# Exercises on a nanobody against a DUF3562 protein

The starting design is a nanobody modelled against a largely helical surface of a DUF3562 domain-containing protein from Paraherbaspirillum soli. All structures and outcomes here are computed, and none has been confirmed by experiment.

Target sequence: MLNKALYTDSQDHLRHLHYIKLLAEELKRPVQEITPVYEEILMLLKEQAQIHDYLAIFVSRRVRLTFHKISQARSAGQDWRQLI

Starting nanobody: QVQLQESGGGLVQAGGSLRLSCAAAGRIDSDGFIGWFRQAPGKEREFVGTMDWGDGDTYYADSVKGRFIISRDNAKNTVYLQMNSLKPEDTAVYYCAAERPTRSLLRISLYWGQGTQVTVSS

Predicted complex (target, then binder):
């Protein structure tokens, strides 16, 4: 089974990297922490979206919600992977 | 279920203004996305702008930033697109879209309107 490239081309990759960096700054977390969550959500949503610009908006919105839940789960001791 | 009806399209000279409306029938009771897209002949549909229904935050494509303004009337369940300083490049069918409520963060599902034609003559 062949893995599909997560990013269509280098311009697509740079567009998503821009959103990853903005999220890292907004959520006050390192890019290394944001990236795996962002890319997992992107991978799962990519087949549903027809327009790359609004895909990044929907992914970003879900990343914010995920890290909000992580903050709550960390206070409650829950594993964040079960929140997504 | 949400049903979307766009209106307000038409013919306008470059530099002019139009206001599009998107009336939503049905429940918009979630903190959902609602937004505008457009498609010019022979081109792919592109994002124009969106409003978060919950807090009213807006986001726009670079090509329209500063010229287009999204607003809403909650009493009428209606979102507007005020288009100013129109250019021939803005000629397209404009579509309203709203996010269908889902319980999963891992899904996107959109309701689409029928579209309204905007033609900007030079």
């Amino acid at each position: 089974m062949l893995n599909k490239a997560l990013y269509t081309d280098s311009q697509d990759h740079l567009r998503h990297l821009h959103y990853i960096k903005l999220l890292a700054e907004e959520l006050k977390r390192p890019v290394q922490e944001i990236t795996p969550v962002y890319e997992e959500i992107l991978m799962l949503l990519k087949e549903q979206a027809q327009i790359h610009d609004y895909l990044a908006i929907f992914v970003s919105r879900r990343v914010r919600l995920t890290f909000h839940k992580i903050s709550q789960a960390r206070s409650a001791g829950q594993d964040w992977r079960q929140l997504i | 279920q949400v049903q979307l009806q766009e209106s307000g399209g038409g013919l306008v000279q470059a530099g002019g203004s139009l206001r599009l409306s998107c009336a939503a029938a049905g429940r918009i009771d979630s903190d959902g996305f609602i937004g505008w897209f457009r498609q010019a002949p022979g081109k792919e549909r592109e994002f124009v702008g969106t409003m978060d229904w919950g807090d009213g935050d807006t986001y726009y494509a670079d090509s329209v930033k500063g010229r287009f303004i999204i607003s809403r009337d909650n009493a009428k369940n209606t979102v507007y697109l005020q288009m100013n300083s129109l250019k021939p490049e803005d000629t397209a069918v404009y579509y309203c879209a709203a996010e269908r409520p889902t319980r999963s963060l891992l899904r996107i599902s959109l309701y689409w309107g029928q579209g309204t034609q905007v033609t900007v003559s030079s």

Numbering is sequential along each chain, with no antibody scheme. Residues belong to the nanobody unless marked as the target's.

In CDR3, Glu99 forms salt bridges with target Arg61 and Arg62, while the loop's backbone hydrogen-bonds to target Gln48 and Arg62. Leu105, Leu106, Ile108 and Leu110 cover hydrophobic target residues Leu44, Leu45, Phe58 and Leu65. CDR1 meets target Phe58 and Arg61, and the framework rests on target Ile51, Tyr54 and Ile57.

Each variant is built from and compared with the best design so far, called the template.

## 1. D31E and R107Y

Problem: Asp31 and Arg107 make backbone hydrogen bonds to target Arg61 and Arg62, respectively. What do D31E and R107Y do together?

Solution: The pair is predicted to be tolerated, and the template stays. Both bonds persist, probably because they need no particular side chain. Phe47 loses contact with target Tyr54, and Leu105 with target Leu65, at no evident cost.

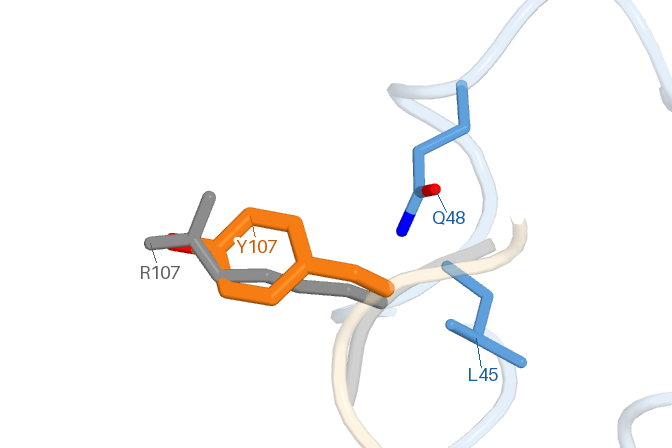
R107Y beside target Leu45 and Gln48, with the old side chain gray, the new one orange and target residues blue. In every panel, a dashed line is a polar contact in that particular model; the text goes by what most predictions agree on, which may be fewer bonds.

## 2. L106F and L110A

Problem: Leu106 touches target Leu44 and bonds through its backbone to target Gln48, while Leu110 lies against target Phe58. How do L106F and L110A fare?

Solution: The variant comes out behind in the prediction and is dropped. It has no reliable modelled placement. Crowding at 106 or lost packing at 110 could be responsible.

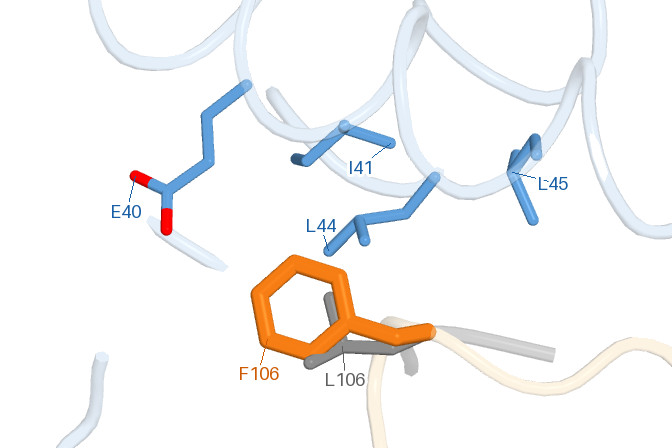
L106F with target Glu40, Ile41, Leu44 and Leu45.

## 3. D57S and S109D

Problem: Neither Asp57 in CDR2 nor Ser109 in CDR3 consistently touches the target. What follows from D57S and S109D?

Solution: The prediction is essentially level, so the template is kept. Neither new residue makes a lasting contact, which may explain the indifference, although Glu99 loses its salt bridge to target Arg61.

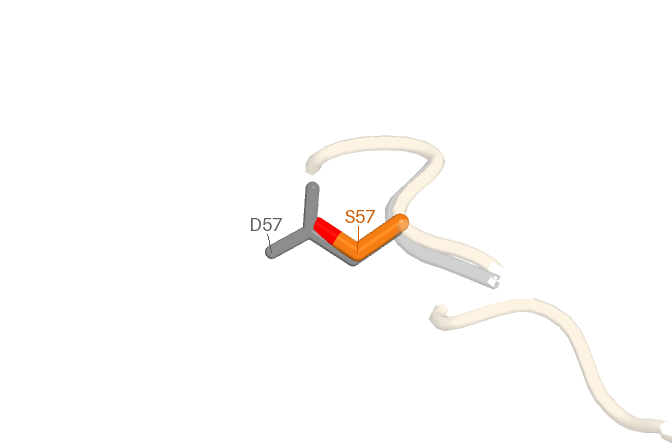
D57S, with the old nanobody overlaid on the new pose and no target residue near enough to draw.

## 4. G32L

Problem: Gly32 in CDR1 only grazes target Arg61. What happens when G32L gives it a side chain?

Solution: This is a predicted loss, with an uncertain binding pose, and glycine stays. Leucine may lack room, or the loop may need glycine's backbone freedom.

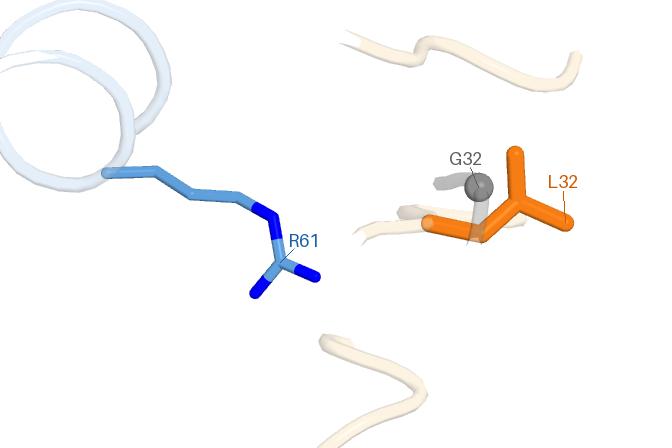
G32L near target Arg61.

## 5. R107Y

Problem: Arg107 bonds through its backbone to target Arg62. What does R107Y do alone?

Solution: It is predicted to be tolerated, leaving the template unchanged. Tyrosine keeps the bond and adds packing against target Gln48 without clear benefit, suggesting that this position contributes mainly through its backbone.

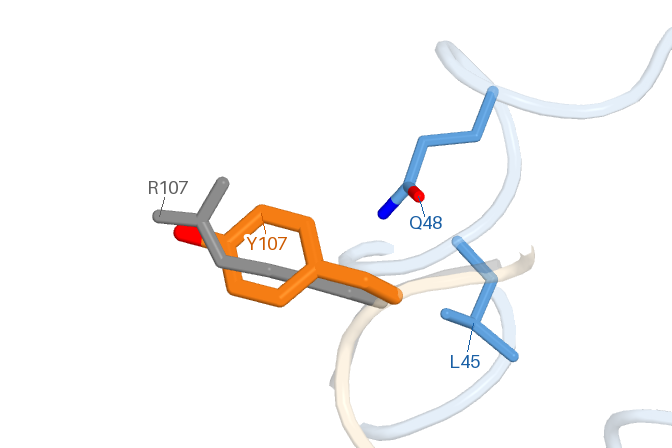
R107Y with target Leu45 and Gln48.

## 6. D31N and D52E

Problem: Asp31 makes a backbone hydrogen bond to target Arg61, which Asp52 in CDR2 scarcely reaches. How do D31N and D52E change the prediction?

Solution: The variant comes out ahead and becomes the template. Asn31 keeps the bond, and Glu52 forms a salt bridge with target Arg61, plausibly through its extra methylene group. Trp112 replaces Phe47 against target Tyr54, and Leu105 leaves target Leu65. Neither substitution can be credited alone.

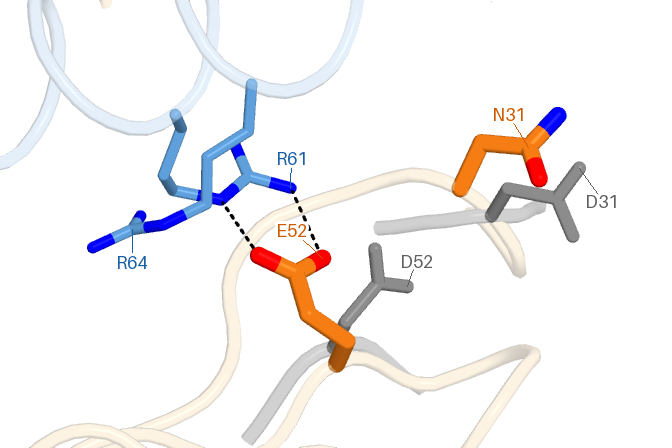
D52E and D31N near target Arg61 and Arg64, with the old nanobody overlaid on the new pose.

## 7. Y59V and L110Y

Problem: In this template, Tyr59 hydrogen-bonds to target Glu26 and lies against it and target Arg64. Leu110 touches target Ile51 and Phe58. What is expected of Y59V with L110Y?

Solution: A large predicted loss rules the pair out, and no dependable pose emerges. Valine lacks tyrosine's reach and hydroxyl, while a ring at 110 may crowd its neighbours; either could contribute.

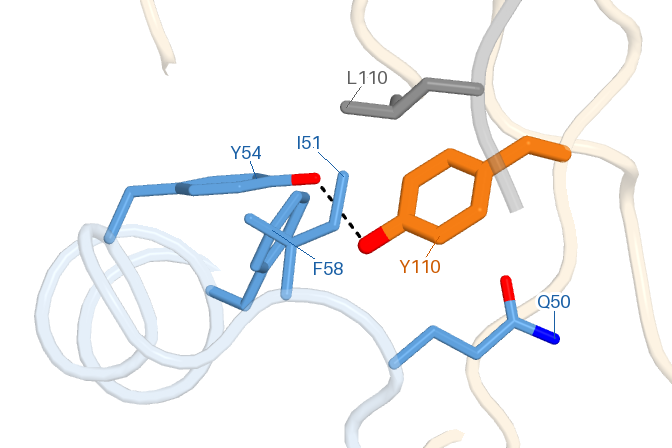
L110Y with target Gln50, Ile51, Tyr54 and Phe58.

## 8. D55T and L106A

Problem: Asp55 has no lasting target contact, and Leu106 now only brushes target Gln48. What do D55T and L106A bring?

Solution: They are predicted to be advantageous, and both carry forward. The pose shifts, with Ala106 touching target Leu44 and bonding through its backbone to target Gln48. Phe33 gains target Ile57, while Phe37 and Arg45 take over target Ile51 from Ile108. The Glu52 salt bridge disappears, as does Tyr59's contact with target Arg64. A smaller residue at 106 may let the loop settle better, though D55T could also matter.

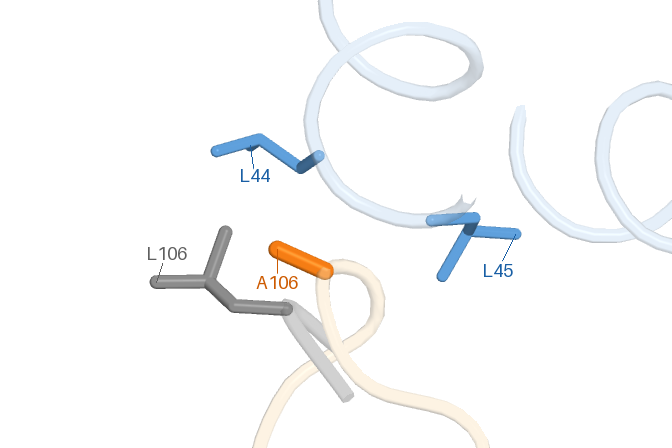
L106A near target Leu44 and Leu45, with the old nanobody overlaid on the new pose.

## 9. L105I

Problem: Leu105 nestles among target Arg62, Leu65, Thr66 and Ile84, with a backbone bond to that arginine. How does the isomeric substitution L105I fare?

Solution: It is expected to hurt, so leucine stays. Isoleucine keeps target Arg62 and Ile84 but loses target Leu65 and Thr66. Branching nearer the backbone may cover less surface in this pose.

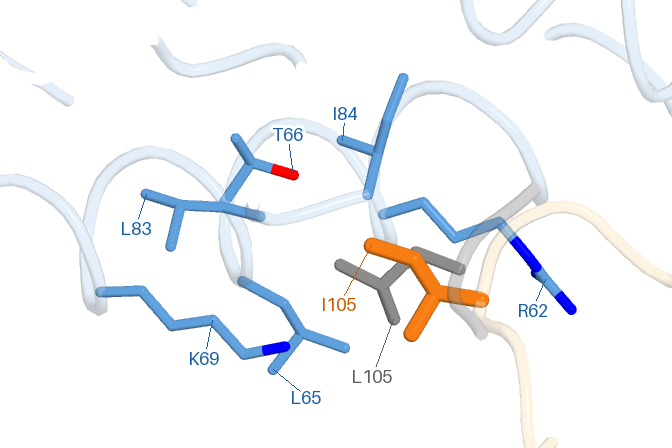
L105I among target Arg62, Leu65, Thr66 and Ile84.

## 10. F33I and Y59F

Problem: Phe33 touches target Ile57, Phe58 and Arg61, and Tyr59 also meets target Ile57. What results from F33I and Y59F?

Solution: The pair falls behind in the prediction and is set aside. Phe59 adds target Tyr19, but Ile33 misses target Ile57 and Arg45 leaves target Ile51. Losing the broad ring at 33 is a plausible cause, untested alone.

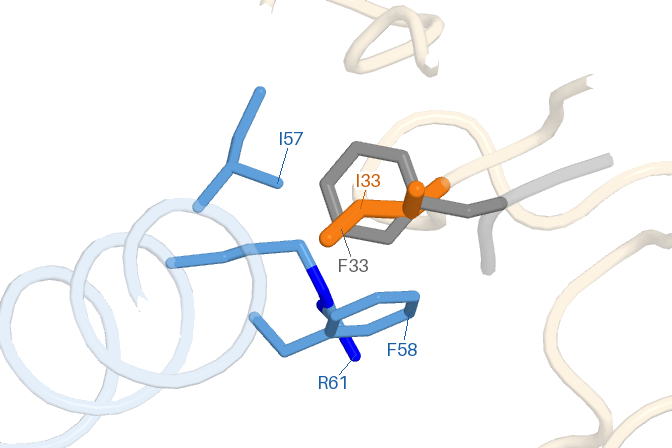
F33I with target Ile57, Phe58 and Arg61.

## 11. I108E

Problem: Ile108 sits against target Leu45, Tyr54 and Phe58, its backbone bonded to target Gln48. What does I108E do?

Solution: It is predicted to be severely damaging and is rejected. The nanobody cannot be placed with confidence. Burying a carboxylate among hydrophobic residues probably costs too much, even with target arginines nearby.

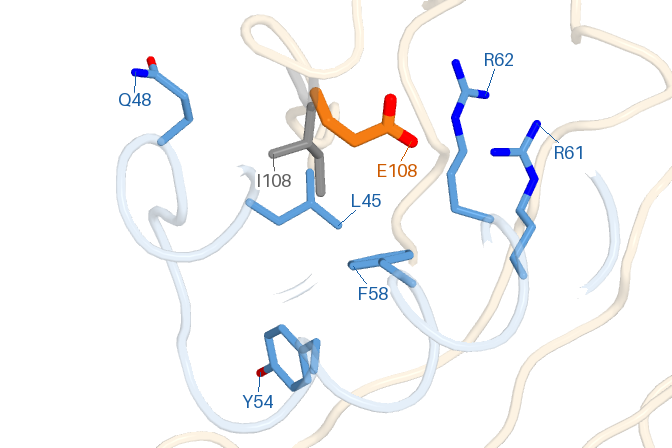
I108E with target Leu45, Tyr54, Phe58, Arg61 and Arg62.

## 12. I108F

Problem: Ile108 still contacts target Leu45, Tyr54 and Phe58. What about I108F?

Solution: The result is a predicted loss, and isoleucine remains. Phenylalanine keeps the backbone bond and both aromatic partners but loses target Leu45, while Glu99 leaves target Phe58. Shape appears to matter alongside hydrophobicity.

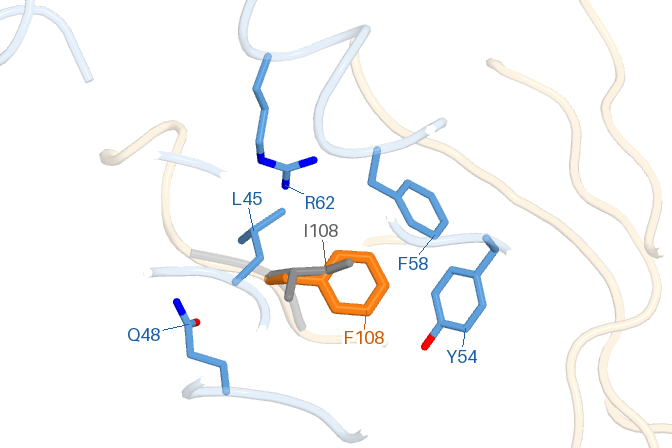
I108F with target Leu45, Gln48, Tyr54 and Phe58.

## 13. L105F

Problem: Leu105 touches target Arg62, Leu65, Thr66 and Ile84. How does L105F compare?

Solution: It comes out behind in the prediction, and the template holds. Of those partners, only target Thr66 is lost. The rigid ring may fit less well, but the contacts do not clearly explain the result.

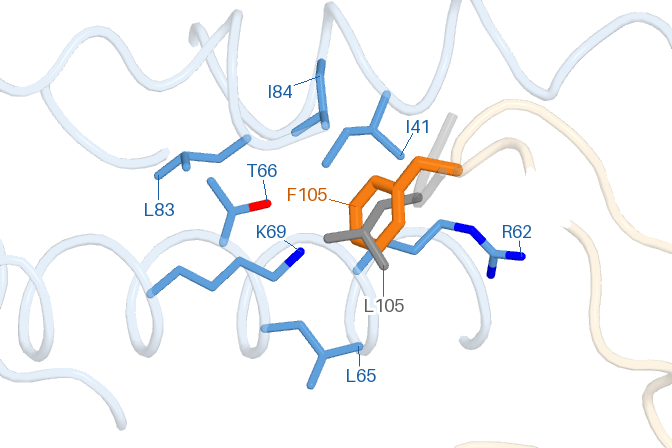
L105F among target Arg62, Leu65, Thr66 and Ile84.

## 14. N31K and Y59D

Problem: Asn31 has a backbone bond to target Arg61, and Tyr59 rests on target Ile57. What follows from adding charges with N31K and Y59D?

Solution: Together they are expected to hurt, and neither is kept. Asp59 still meets target Ile57, but Lys31 has no stable contact. Phe33 loses target Ile57 and Glu99 loses target Phe58. Target Arg61 may repel lysine, or aspartate may suit its nonpolar neighbour poorly.

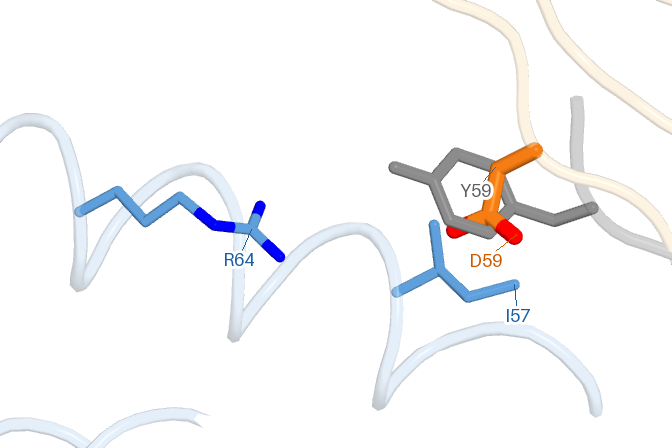
Y59D near target Ile57 and Arg64.

## 15. E99Q

Problem: Glu99 lies against target Phe58 and forms salt bridges with target Arg61 and Arg62. What is the effect of E99Q?

Solution: The predicted loss is large, no trustworthy pose remains, and glutamate stays. Glutamine has nearly the same shape, so the missing negative charge is the likely cause.

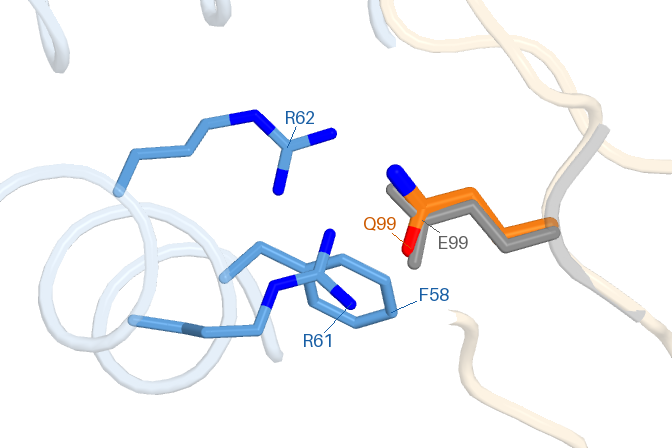
E99Q with target Phe58, Arg61 and Arg62, the variant overlaid on the earlier pose.

## 16. S104R

Problem: Ser104 makes only glancing contact with target Ile84. How does S104R fare?

Solution: A predicted gain makes this the template. Arg104 lies against target Ile84 and hydrogen-bonds to the backbone of target Gln82, so its long reach probably helps secure the target's C-terminal end. Asn31, Phe47 and Ala61 gain packing against target Leu65, Phe58 and Tyr54, respectively, while Phe37, Arg45 and Glu99 lose theirs against target Tyr54, Ile51 and Phe58.

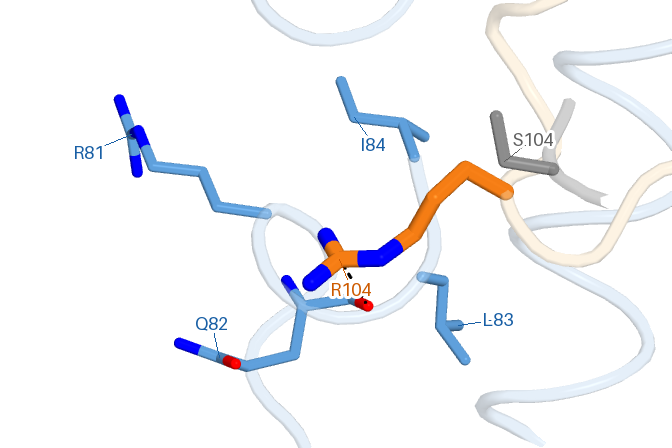
S104R with target Arg81, Gln82, Leu83 and Ile84.

## 17. L105I

Problem: Leu105 now touches target Leu65, Thr66, Lys69, Leu83 and Ile84, with backbone bonds to target Arg62 and Leu83. What does L105I do here?

Solution: This time it is expected to help, and it is adopted. Isoleucine retains target Leu65, Lys69 and Ile84, loses target Thr66 and Leu83, and adds packing to its bond with target Arg62. Arg107 gains target Gln48, and Asn31 leaves target Leu65. Only S104R separates this from variant 9, so Arg104 probably changes how its neighbour sits.

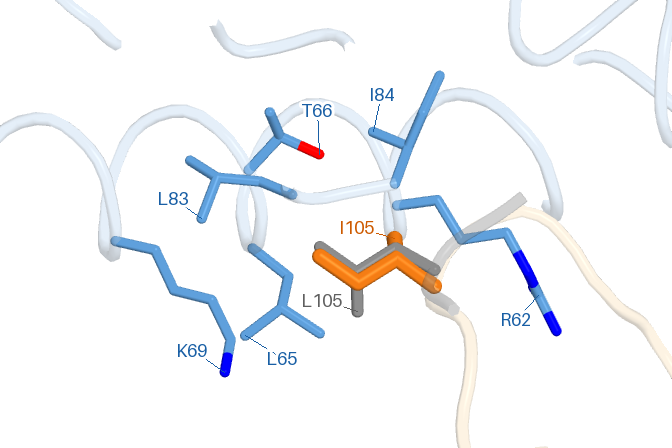
L105I among target Arg62, Leu65, Thr66, Lys69, Leu83 and Ile84.

## The resulting design

The best design is variant 17, carrying D31N, D52E, D55T, S104R, L105I and L106A. It comes out far ahead of the start in the prediction, with a confidently modelled interface.

Final nanobody: QVQLQESGGGLVQAGGSLRLSCAAAGRIDSNGFIGWFRQAPGKEREFVGTMEWGTGDTYYADSVKGRFIISRDNAKNTVYLQMNSLKPEDTAVYYCAAERPTRRIARISLYWGQGTQVTVSS

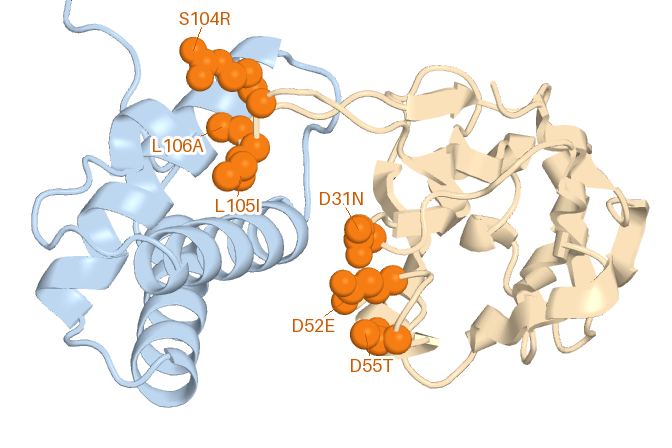
The final complex, with the target pale blue, the nanobody pale orange and side chains that differ from the start as orange spheres.

## What this target wants

The predictions favor an interface led by CDR3. Position 99 calls for a negative charge facing target Arg61 and Arg62, with the bridge to the latter surviving in the final model. At 108, isoleucine suits target Leu45 and Phe58 better than phenylalanine, and far better than glutamate.

Backbone bonds from positions 105 to 108 hold target Gln48 and Arg62, with arginine or tyrosine tolerated at 107. Arginine is favored at 104, against target Ile84. Position 105 prefers an aliphatic residue: leucine beside Ser104, isoleucine beside Arg104. Asn31, Glu52, Thr55 and Ala106 are supported only as members of pairs.

Around this core, the predictions favor keeping Phe33, Tyr59 and Leu110 against target Ile51, Ile57 and Phe58, though that evidence also comes from paired substitutions. Framework Phe47 adds packing, while Glu46 lies near the like-charged target Asp53, an untested possible weakness.

The predictions argue against neutralizing 99, putting an acid at 108, placing phenylalanine at 105 or 108, and adding bulk at Gly32.